The target is the UPF0102 protein A3A24_02430 from Candidatus Buchananbacteria, or possibly one domain of it.

Target sequence: MINKNTGRLGENMAAEYLRTNGYHILRRNYHVRGGEIDIIAKQNQTLVFIEVKTRRQNAGGYPEEAVTPKKLKRMDLAIQNYLMQKRQPPKEMRIDVISIELDKLPLPRIHHLKNITLEQTCSF

The site combines a helix near the N terminus, which bears both charged and nonpolar side chains, with neighbouring loops and strands that include a stretch rich in leucine and proline. The binder is a nanobody, numbered sequentially along its chain and not by an antibody scheme.

Starting sequence: QVQLQESGGGLVQAGGSLRLSCAASGSISGINAMGWYRQAPGKQREFVAISFKEDTDSAGSVKGRFTISRDNAKNTVYLQMNSLEPEDTAVYYCNVSNFRVNYWGQGTQVTVSA

Backbone model:
């Protein structure tokens, strides 16, 4: 019997959600040394870097609490690497979290948290 | 509007098998996910299995015993239940979703006797 990857299911759901909500997917599963971004997308002129969380029977915390300052710093490393490879910097960018809950009603529950600030994690 | 027709429930002895079906009709072009949930007496409705495009997932308590499958041409989702146990006794509900609205079937009773 072949088991399915819950994380893959969640990322595919997030990608479809984004497409149906007017986003254009640019990259998925972008990895660099010390950092990673699950989805890189564009909404109008805004570059959006997306962390996807897939959870089952999770009663703890809110989606934004599942993304620690350390995780945001890892995302920032990948963002900087991605941007250095572009000829033109974006005018606007943001970090979003998409949380997908497979075990709670109504299902699947998609919770899209927009604009998780980098200021709290990049301040030093 | 989406209508769901469930079938395939019944009484079975422990160790047996059942196959549930749920056919969706109506305004189904926006449906992204189809799945199964169950509710045992005195308990909350719980997730059993979900199908989304080519991907599936199931609850840990039924992995290896229950298999979800989907026939997109018939807009039908199936739940093959093998090695049934008395604790699988519940009303099983079909659910379909387009990320904004969930549609539920009326439920079909599955009873597993010792």
């Amino acid at each position: 019997m072949i088991n399915k990857n819950t994380g893959r299911l969640g990322e595919n759901m997030a990608a479809e959600y984004l497409r149906t909500n007017g986003y254009h997917i640019l990259r998925r599963n972008y990895h660099v040394r010390g950092g990673e971004i699950d989805i890189i997308a564009k909404q109008n002129q805004t570059l959006v870097f997306i962390e996807v969380k897939t959870r089952r029977q999770n009663a703890g915390g809110y989606p934004e609490e599942a993304v620690t300052p350390k995780k945001l710093k890892r995302m920032d490393l990948a963002i900087q690497n991605y941007l250095m490879q572009k000829r033109q910097p974006p005018k606007e960018m943001r970090i979003d979290v998409i949380s997908i809950e497979l075990d709670k009603l109504p299902l699947p529950r998609i919770h899209h948290l927009k604009n998780i600030t980098l200021e709290q994690t990049c301040s030093f | 509007q989406v209508q769901l027709q469930e079938s395939g429930g019944g009484l079975v002895q422990a160790g047996g098998s059942l196959r549930l079906s749920c056919a969706a009709s109506g305004s189904i072009s926006g449906i992204n996910a189809m799945g199964w949930y169950r509710q045992a007496p005195g308990k909350q409705r719980e997730f059993v299995a979900i199908s989304f495009k080519e991907d599936t997932d199931s609850a840990g308590s039924v992995k290896g015993r229950f298999t979800i499958s989907r026939d997109n041409a018939k807009n039908t989702v199936y739940l093959q239940m093998n090695s049934l146990e008395p604790e699988d006794t519940a009303v099983y509900y079909c659910n379909v979703s387009n990320f904004r609205v969930n549609y539920w079937g009326q439920g079909t009773q599955v009873t597993v006797s010792a």

All structures and effects on binding described here come from a structure prediction model, not from experiments. Each step makes one or two substitutions in the template, meaning the best design so far, and is compared with it.

Step 1 changes threonine 56 to glycine in CDR2 and asparagine 102 to lysine in CDR3. Binder Thr56 has no consistent contact, while Asn102 rests against target Pro106 and Leu107. The pair ranks higher and becomes the template. Gly56 also lacks a consistent partner, Lys102 retains only the contact with Pro106, and binder Phe47 leaves target Arg56. These contacts do not explain the gain.

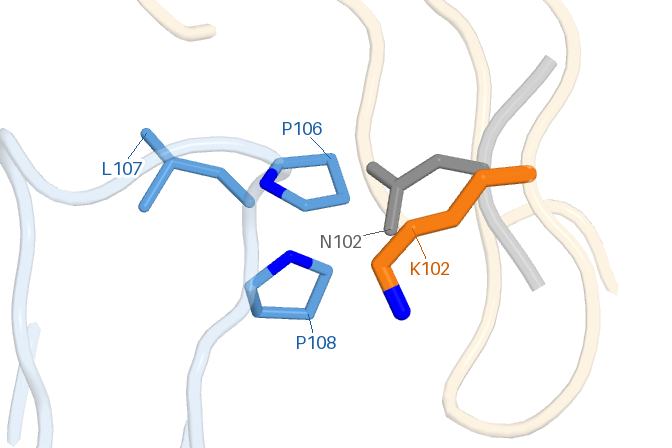
Asparagine 102 to lysine, with the old side chain in gray, the new one in orange, and target Pro106, Leu107 and Pro108 in blue. Only one of the repeated predictions is pictured each time, with dashes for its possible hydrogen bonds; some don't hold up in repeat predictions, and the text doesn't count them.

Step 2 changes serine 58 to tyrosine in CDR2 and asparagine 95 to leucine in CDR3. Ser58 makes a backbone hydrogen bond to target Arg56, and Asn95 grazes target Leu107. The variant ranks far worse and is discarded. It cannot be placed reliably on the target, so no new contacts can be read. The bulk of tyrosine may be hard to accommodate, but this step does not separate the substitutions.

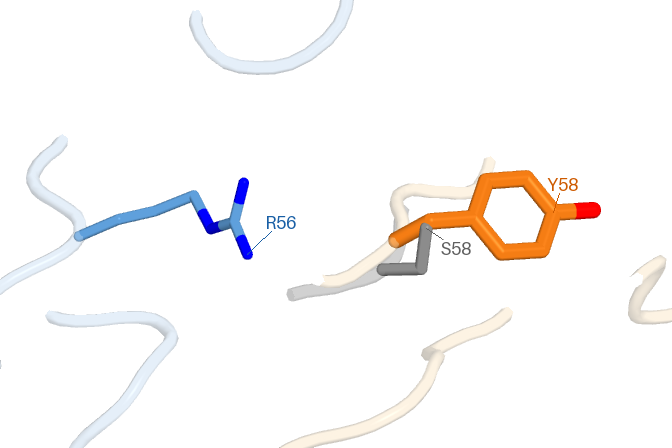
Serine 58 to tyrosine, beside target Arg56.

Step 3 pairs isoleucine 31 to lysine, in CDR1, with asparagine 95 to leucine. Ile31 has no regular partner, and Asn95 only brushes target Leu107. The combination is predicted to be strongly beneficial and is carried forward. Lys31 lies against target Glu16, and Leu95 against target Pro108. In the binder framework, Tyr37 trades target Leu105 for a hydrogen bond to the backbone of target Leu102, Arg45 moves from target Leu105 to Leu107, and Phe47 from target Leu107 to Leu102. A positive charge near glutamate and a nonpolar side chain on proline could both help. Leu95 is tolerated here, making Tyr58 the likelier problem in step 2.

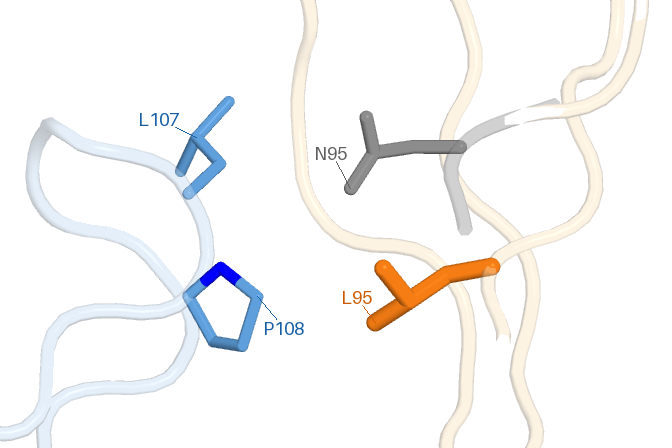
Asparagine 95 to leucine, with target Leu107 and Pro108.

Step 4 changes phenylalanine 52 to methionine in CDR2, where the ring sits on Asn12, Met13 and Glu16 of the target helix. This substitution ranks far lower, and the template stands. No dependable binding arrangement emerges. Methionine is also nonpolar, so the position probably depends on the flat, rigid surface of a ring as well as on hydrophobicity.

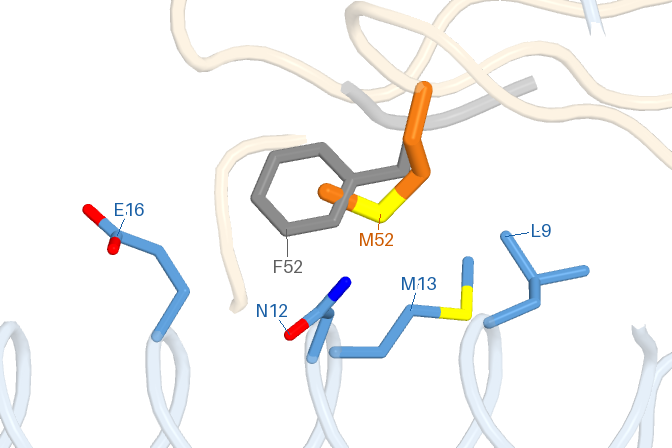
Phenylalanine 52 to methionine, overlaid on the template's pose, with target Leu9, Asn12, Met13 and Glu16.

Step 5 changes serine 97 to tyrosine, at a CDR3 position with no sustained target contact. The result ranks better and is adopted as the template. Tyr97 reaches target Pro108 and Ile110, while binder Arg100 meets target Thr20 and binder Lys102 hydrogen bonds to the backbone of target Pro106. The ring likely covers nonpolar surface that serine is too short to reach.

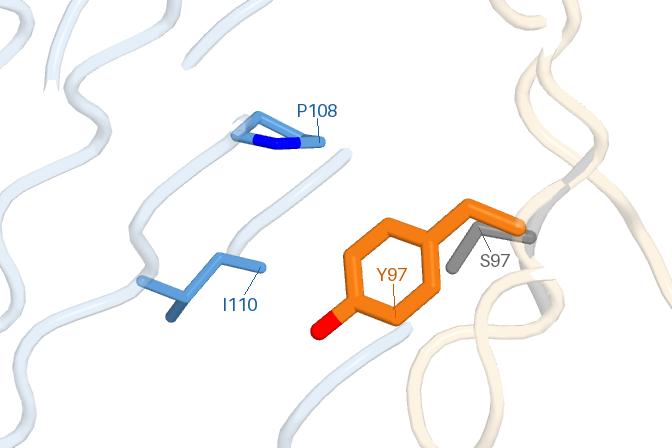
Serine 97 to tyrosine, with target Pro108 and Ile110.

Step 6 changes phenylalanine 52 to threonine and tyrosine 97 to threonine. The first ring contacts target Asn12, Met13 and Glu16, and the second target Pro108 and Ile110. Together the substitutions are predicted to be strongly deleterious and are dropped. The binder's placement becomes uncertain. Small, branched threonine presumably cannot replace the area of a ring, although each position's share of the loss is unknown.

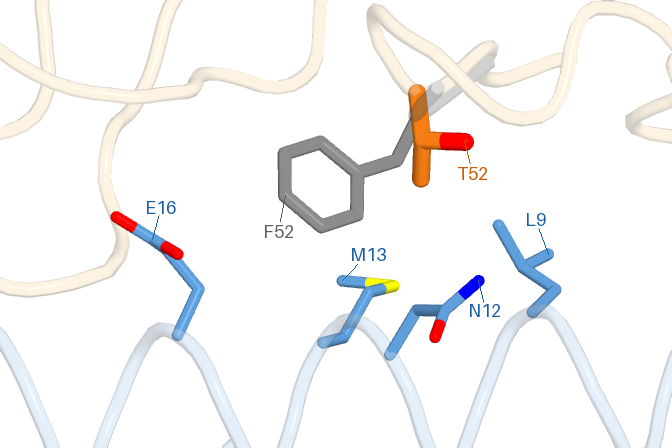
Phenylalanine 52 to threonine, overlaid on the template's pose, with target Leu9, Asn12, Met13 and Glu16.

Step 7 changes aspartate 57 to alanine in CDR2. Asp57 touches target Thr6 and forms a salt bridge with target Arg56. The substitution is predicted to be neutral, so the template keeps aspartate. Ala57 only skims target Thr6, Leu9 and Leu102. The salt bridge appears to add little, perhaps because its attraction is offset by the cost of stripping water from the charges.

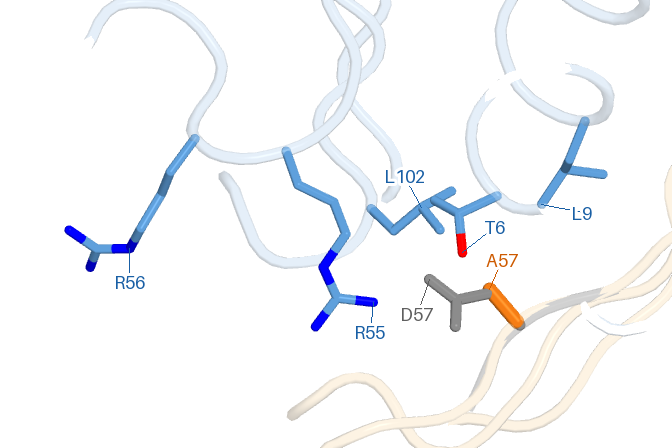
Aspartate 57 to alanine, with target Thr6, Leu9, Arg56 and Leu102.

Step 8 changes aspartate 55 to asparagine, in CDR2, and lysine 102 to leucine. Asp55 lies against target Arg8 and Leu9 and forms a salt bridge with the arginine. Lys102 contacts target Leu107 and Pro108 and hydrogen bonds to the target backbone at Pro106 and Pro108. The variant ranks far worse and is set aside. Both new residues preserve the packing, and Asn55 hydrogen bonds to target Asn12, but the salt bridge and the lysine's hydrogen bonds disappear. Either polar loss could be responsible, amid other shifts such as binder Tyr97 leaving target Pro108.

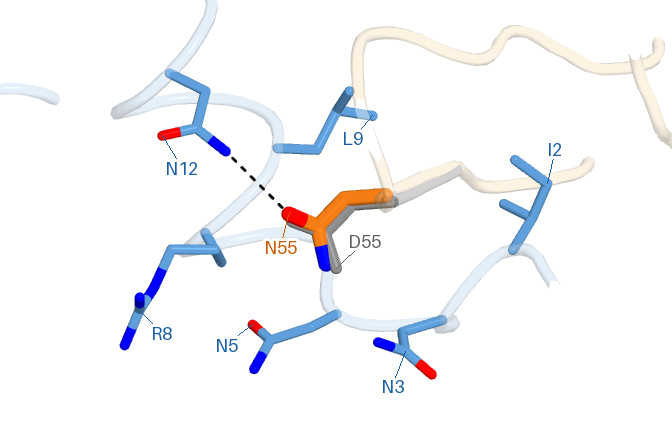
Aspartate 55 to asparagine, with target Arg8, Leu9 and Asn12.

Step 9 changes glutamate 54 to serine, in CDR2, and lysine 102 to aspartate. Glu54 bonds through its backbone to target Asn3, and Lys102 engages the target loop from Pro106 to Pro108. The pair ranks lower and is not kept. Ser54 preserves the backbone-to-backbone bond, whereas Asp102 has no lasting contact. Aspartate is short and cannot donate hydrogen bonds to backbone carbonyls, a plausible cause, though Ser54 may contribute.

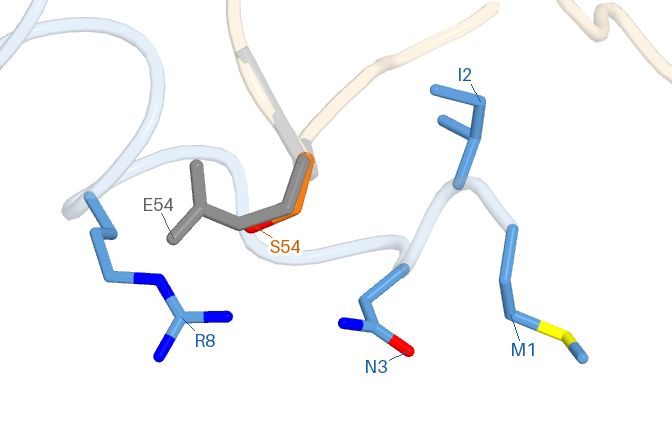
Glutamate 54 to serine, with target Met1, Ile2, Asn3 and Arg8.

Step 10 changes serine 58 to alanine. In this template, Ser58 makes only glancing contact with target Arg56. The ranking is about the same, and serine stays. Ala58 has no consistent partner, and the outcome suggests that the hydroxyl group contributes little.

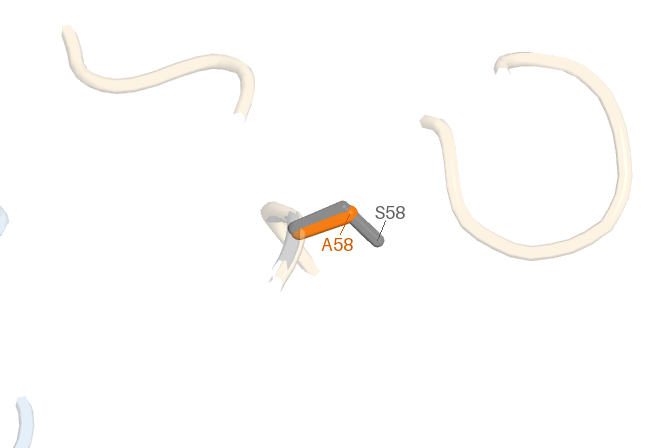
Serine 58 to alanine, with no target residue near enough to be drawn.

Step 11 changes tyrosine 97 to leucine, replacing the ring that lies on target Pro108 and Ile110. The predicted effect is strongly deleterious, and tyrosine is retained. Leu97 fails to engage the target, and binder Lys102 loses its hydrogen bond to target Pro106. Like serine, leucine seems to lack the reach and breadth needed here, despite being nonpolar.

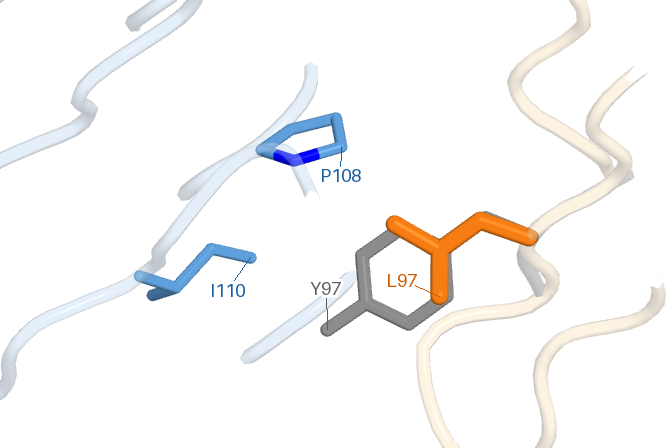
Tyrosine 97 to leucine, with target Pro108 and Ile110.

Step 12 changes glycine 56 to isoleucine and phenylalanine 99 to serine. Gly56 now shares a backbone-to-backbone hydrogen bond with target Asn3, while Phe99, in CDR3, sits among target Met13, Glu16, Tyr17 and Ile110. This design ranks far lower and is rejected. The model finds no convincing complex. Serine would leave a largely nonpolar patch uncovered, and isoleucine may restrict a backbone shape that glycine allows. Either might suffice.

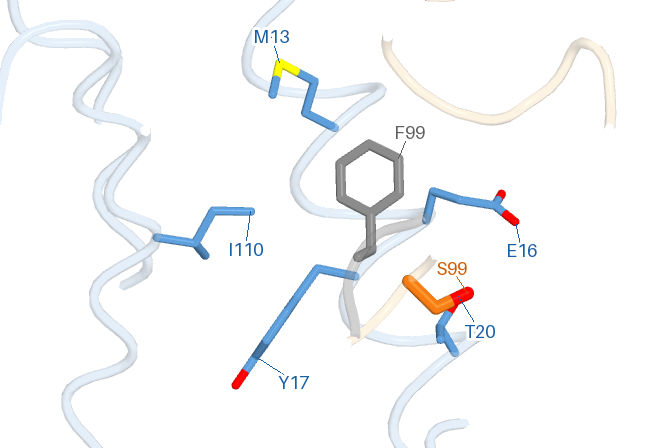
Phenylalanine 99 to serine, overlaid on the template's pose, with target Met13, Glu16, Tyr17 and Ile110.

Step 13 changes aspartate 55 to proline and arginine 100 to glycine. Asp55 pairs with target Arg8 and touches target Leu9, and Arg100, in CDR3, rests on target Thr20 and hydrogen bonds to its backbone. The combination ranks far worse, leaving the template unchanged. The modelled complex is too uncertain to assign contacts. Both substitutions remove a charged side chain, and proline may also distort CDR2 while glycine loosens CDR3.

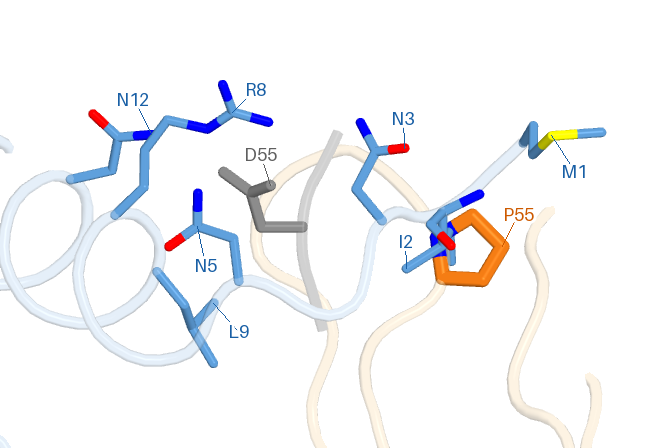
Aspartate 55 to proline, overlaid on the template's pose, with target Asn3, Arg8, Leu9 and Asn12.

Step 14 changes phenylalanine 52 to tyrosine and aspartate 57 to serine. Phe52 covers target Asn12, Met13 and Glu16, and Asp57 contacts target Thr6 and Arg56. The pair is predicted to be neutral and is not adopted. Tyr52 keeps the ring contacts and adds a hydrogen bond to Glu16. Ser57 hydrogen bonds to Thr6 and touches Arg56 without a salt bridge. Preserving the ring appears to matter more than these polar exchanges.

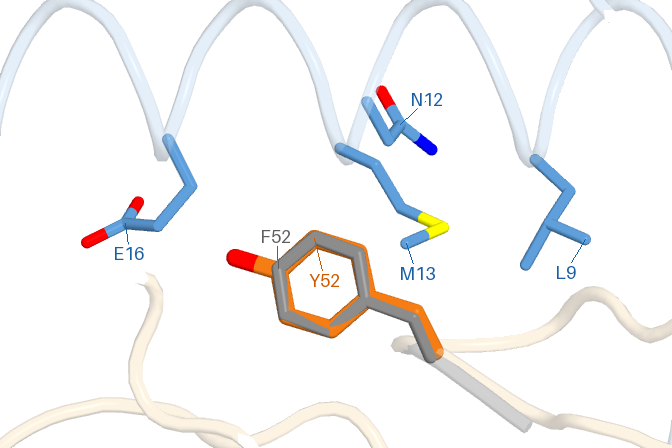
Phenylalanine 52 to tyrosine, with target Leu9, Asn12, Met13 and Glu16.

Step 15 changes serine 58 to asparagine and leucine 95 to phenylalanine. Ser58 lightly touches target Arg56, and Leu95 sits on target Pro108. The variant ranks worse, so neither is carried forward. Asn58 makes a backbone hydrogen bond to Arg56 and Phe95 still meets Pro108, but binder Tyr97 loses that proline and binder Lys102 loses its bond to target Pro106. The larger ring may crowd its CDR3 neighbours, although Asn58 cannot be excluded as a cause.

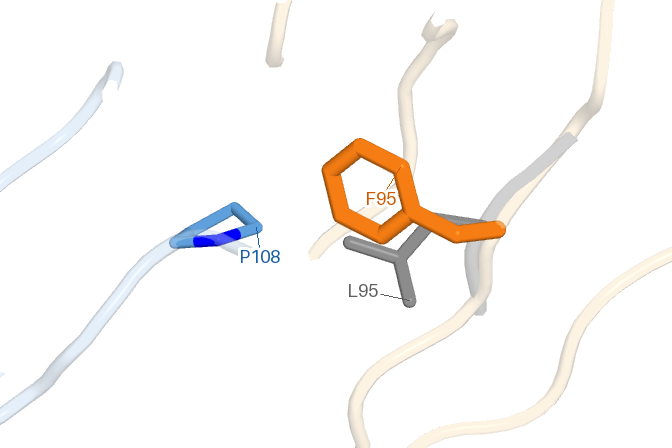
Leucine 95 to phenylalanine, beside target Pro108.

Step 16 changes glutamate 54 to aspartate and serine 58 to alanine. Glu54 hydrogen bonds to target Asn3, and Ser58 grazes target Arg56. The design ranks about level with the template, which remains in place. Asp54 keeps the bonding to Asn3, and Ala58 bonds to Arg56. These interactions use the binder's backbone, which probably explains why modest side-chain changes are tolerated.

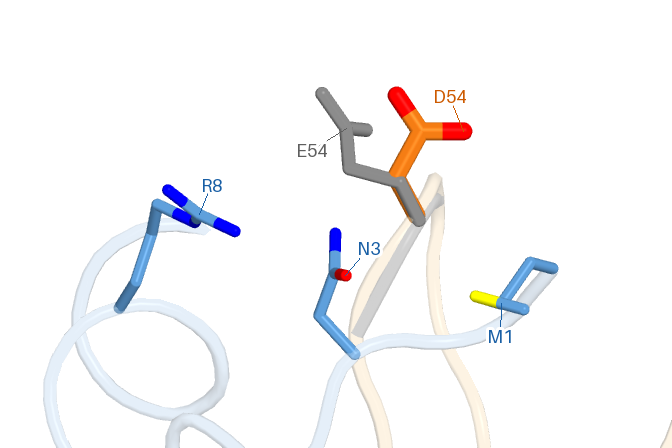
Glutamate 54 to aspartate, with target Met1, Asn3 and Arg8.

Step 17 changes lysine 31 to asparagine and phenylalanine 99 to valine. Both old residues touch target Glu16, and Phe99 also contacts target Met13, Tyr17 and Ile110. The substitutions are predicted to be strongly deleterious and are discarded. Asn31 still meets Glu16 but offers no opposite charge. Val99 keeps the ring's partners except Met13, which binder Tyr97 now touches. Weaker charge attraction, poorer filling of the nonpolar patch, or both could account for the drop.

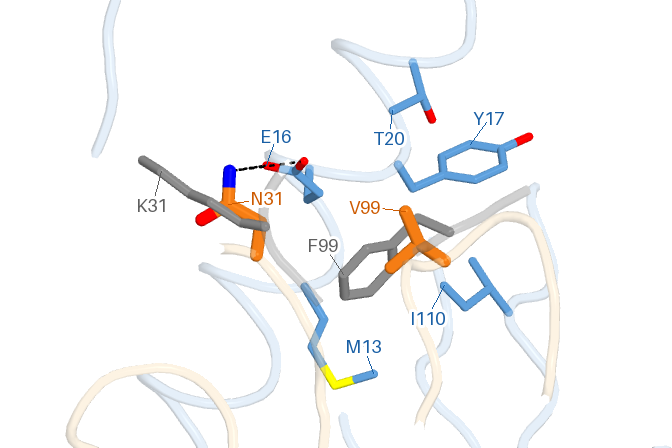
Phenylalanine 99 to valine and lysine 31 to asparagine, with target Met13, Glu16, Tyr17 and Ile110.

Step 18 combines phenylalanine 52 to tyrosine with aspartate 55 to serine. Phe52 rests on target Asn12, Met13 and Glu16, and Asp55 on target Arg8 and Leu9. The result ranks lower and is not retained. Tyr52 again hydrogen bonds to Glu16, while Ser55 keeps the packing and bonds to Asn12 but lacks the salt bridge to Arg8. Since Tyr52 is tolerated in step 14, the missing charge is the likelier cause, consistent with steps 8 and 13.

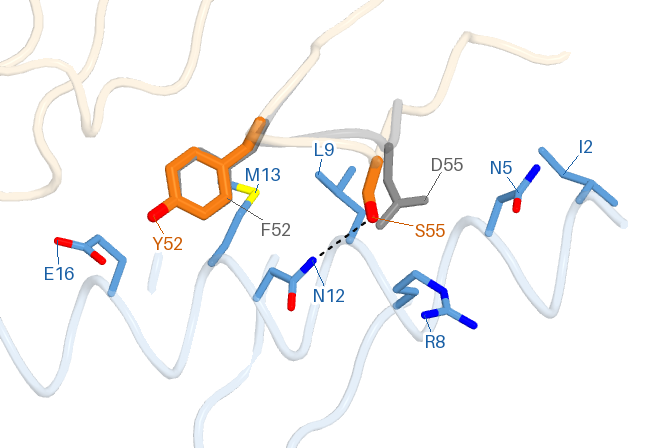
Aspartate 55 to serine and phenylalanine 52 to tyrosine, with target Arg8, Leu9, Asn12, Met13 and Glu16.

Step 19 changes aspartate 57 to threonine, at the position that touches target Thr6 and pairs with target Arg56. The predicted effect is neutral, and the template is unchanged. Thr57 hydrogen bonds to Thr6 and lies against it and target Leu9. As with alanine and serine here, the salt bridge seems dispensable.

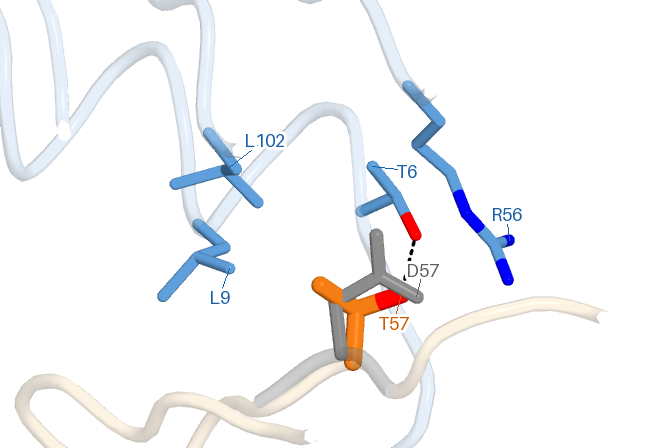
Aspartate 57 to threonine, with target Thr6, Leu9, Arg56 and Leu102.

The best design overall is the template from step 5, which carries Lys31, Gly56, Leu95, Tyr97 and Lys102. It ranks far higher than the starting nanobody, and its interface is predicted with confidence.

Final sequence: QVQLQESGGGLVQAGGSLRLSCAASGSISGKNAMGWYRQAPGKQREFVAISFKEDGDSAGSVKGRFTISRDNAKNTVYLQMNSLEPEDTAVYYCLVYNFRVKYWGQGTQVTVSA

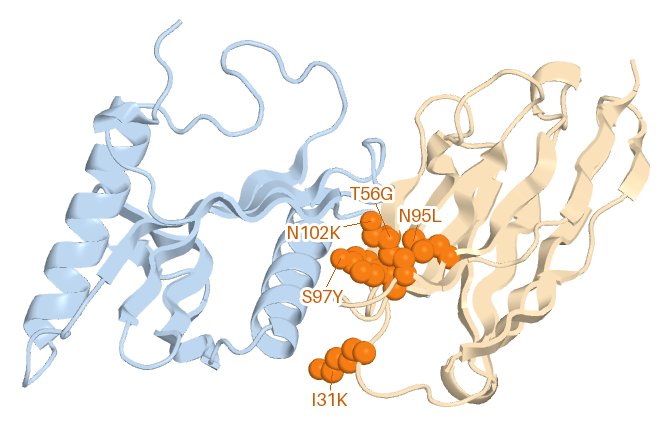
The whole final complex, with the target in pale blue, the binder in pale orange, and side chains that differ from the start as orange spheres.

Against this target, the predictions favor aromatic rings at binder positions 52, 97 and 99: phenylalanine or tyrosine at 52 on the target helix, tyrosine at 97 over target Pro108 and Ile110, and phenylalanine at 99 between the helix and Ile110. Single substitutions support this at 52 and 97, whereas the case for 99 rests on paired changes. Paired changes also favor binder Asp55 opposite target Arg8, binder Lys31 near target Glu16, binder Leu95 on target Pro108, and binder Lys102 bonding to the backbone of the proline-rich loop. Binder positions 54 and 56 hold target Asn3 through their backbones, with either acidic residue accepted at 54 and glycine the best-supported choice at 56.

The modelled interface tolerates alanine, serine or threonine at binder position 57 and alanine at 58, without gain. The predictions disfavor replacing the rings with nonaromatic side chains, even nonpolar ones. With less certainty about individual positions, they also disfavor removing the negative charge at 55 or the positive charges at 31, 100 and 102, and adding bulk at 56, at 58, or beyond leucine at 95.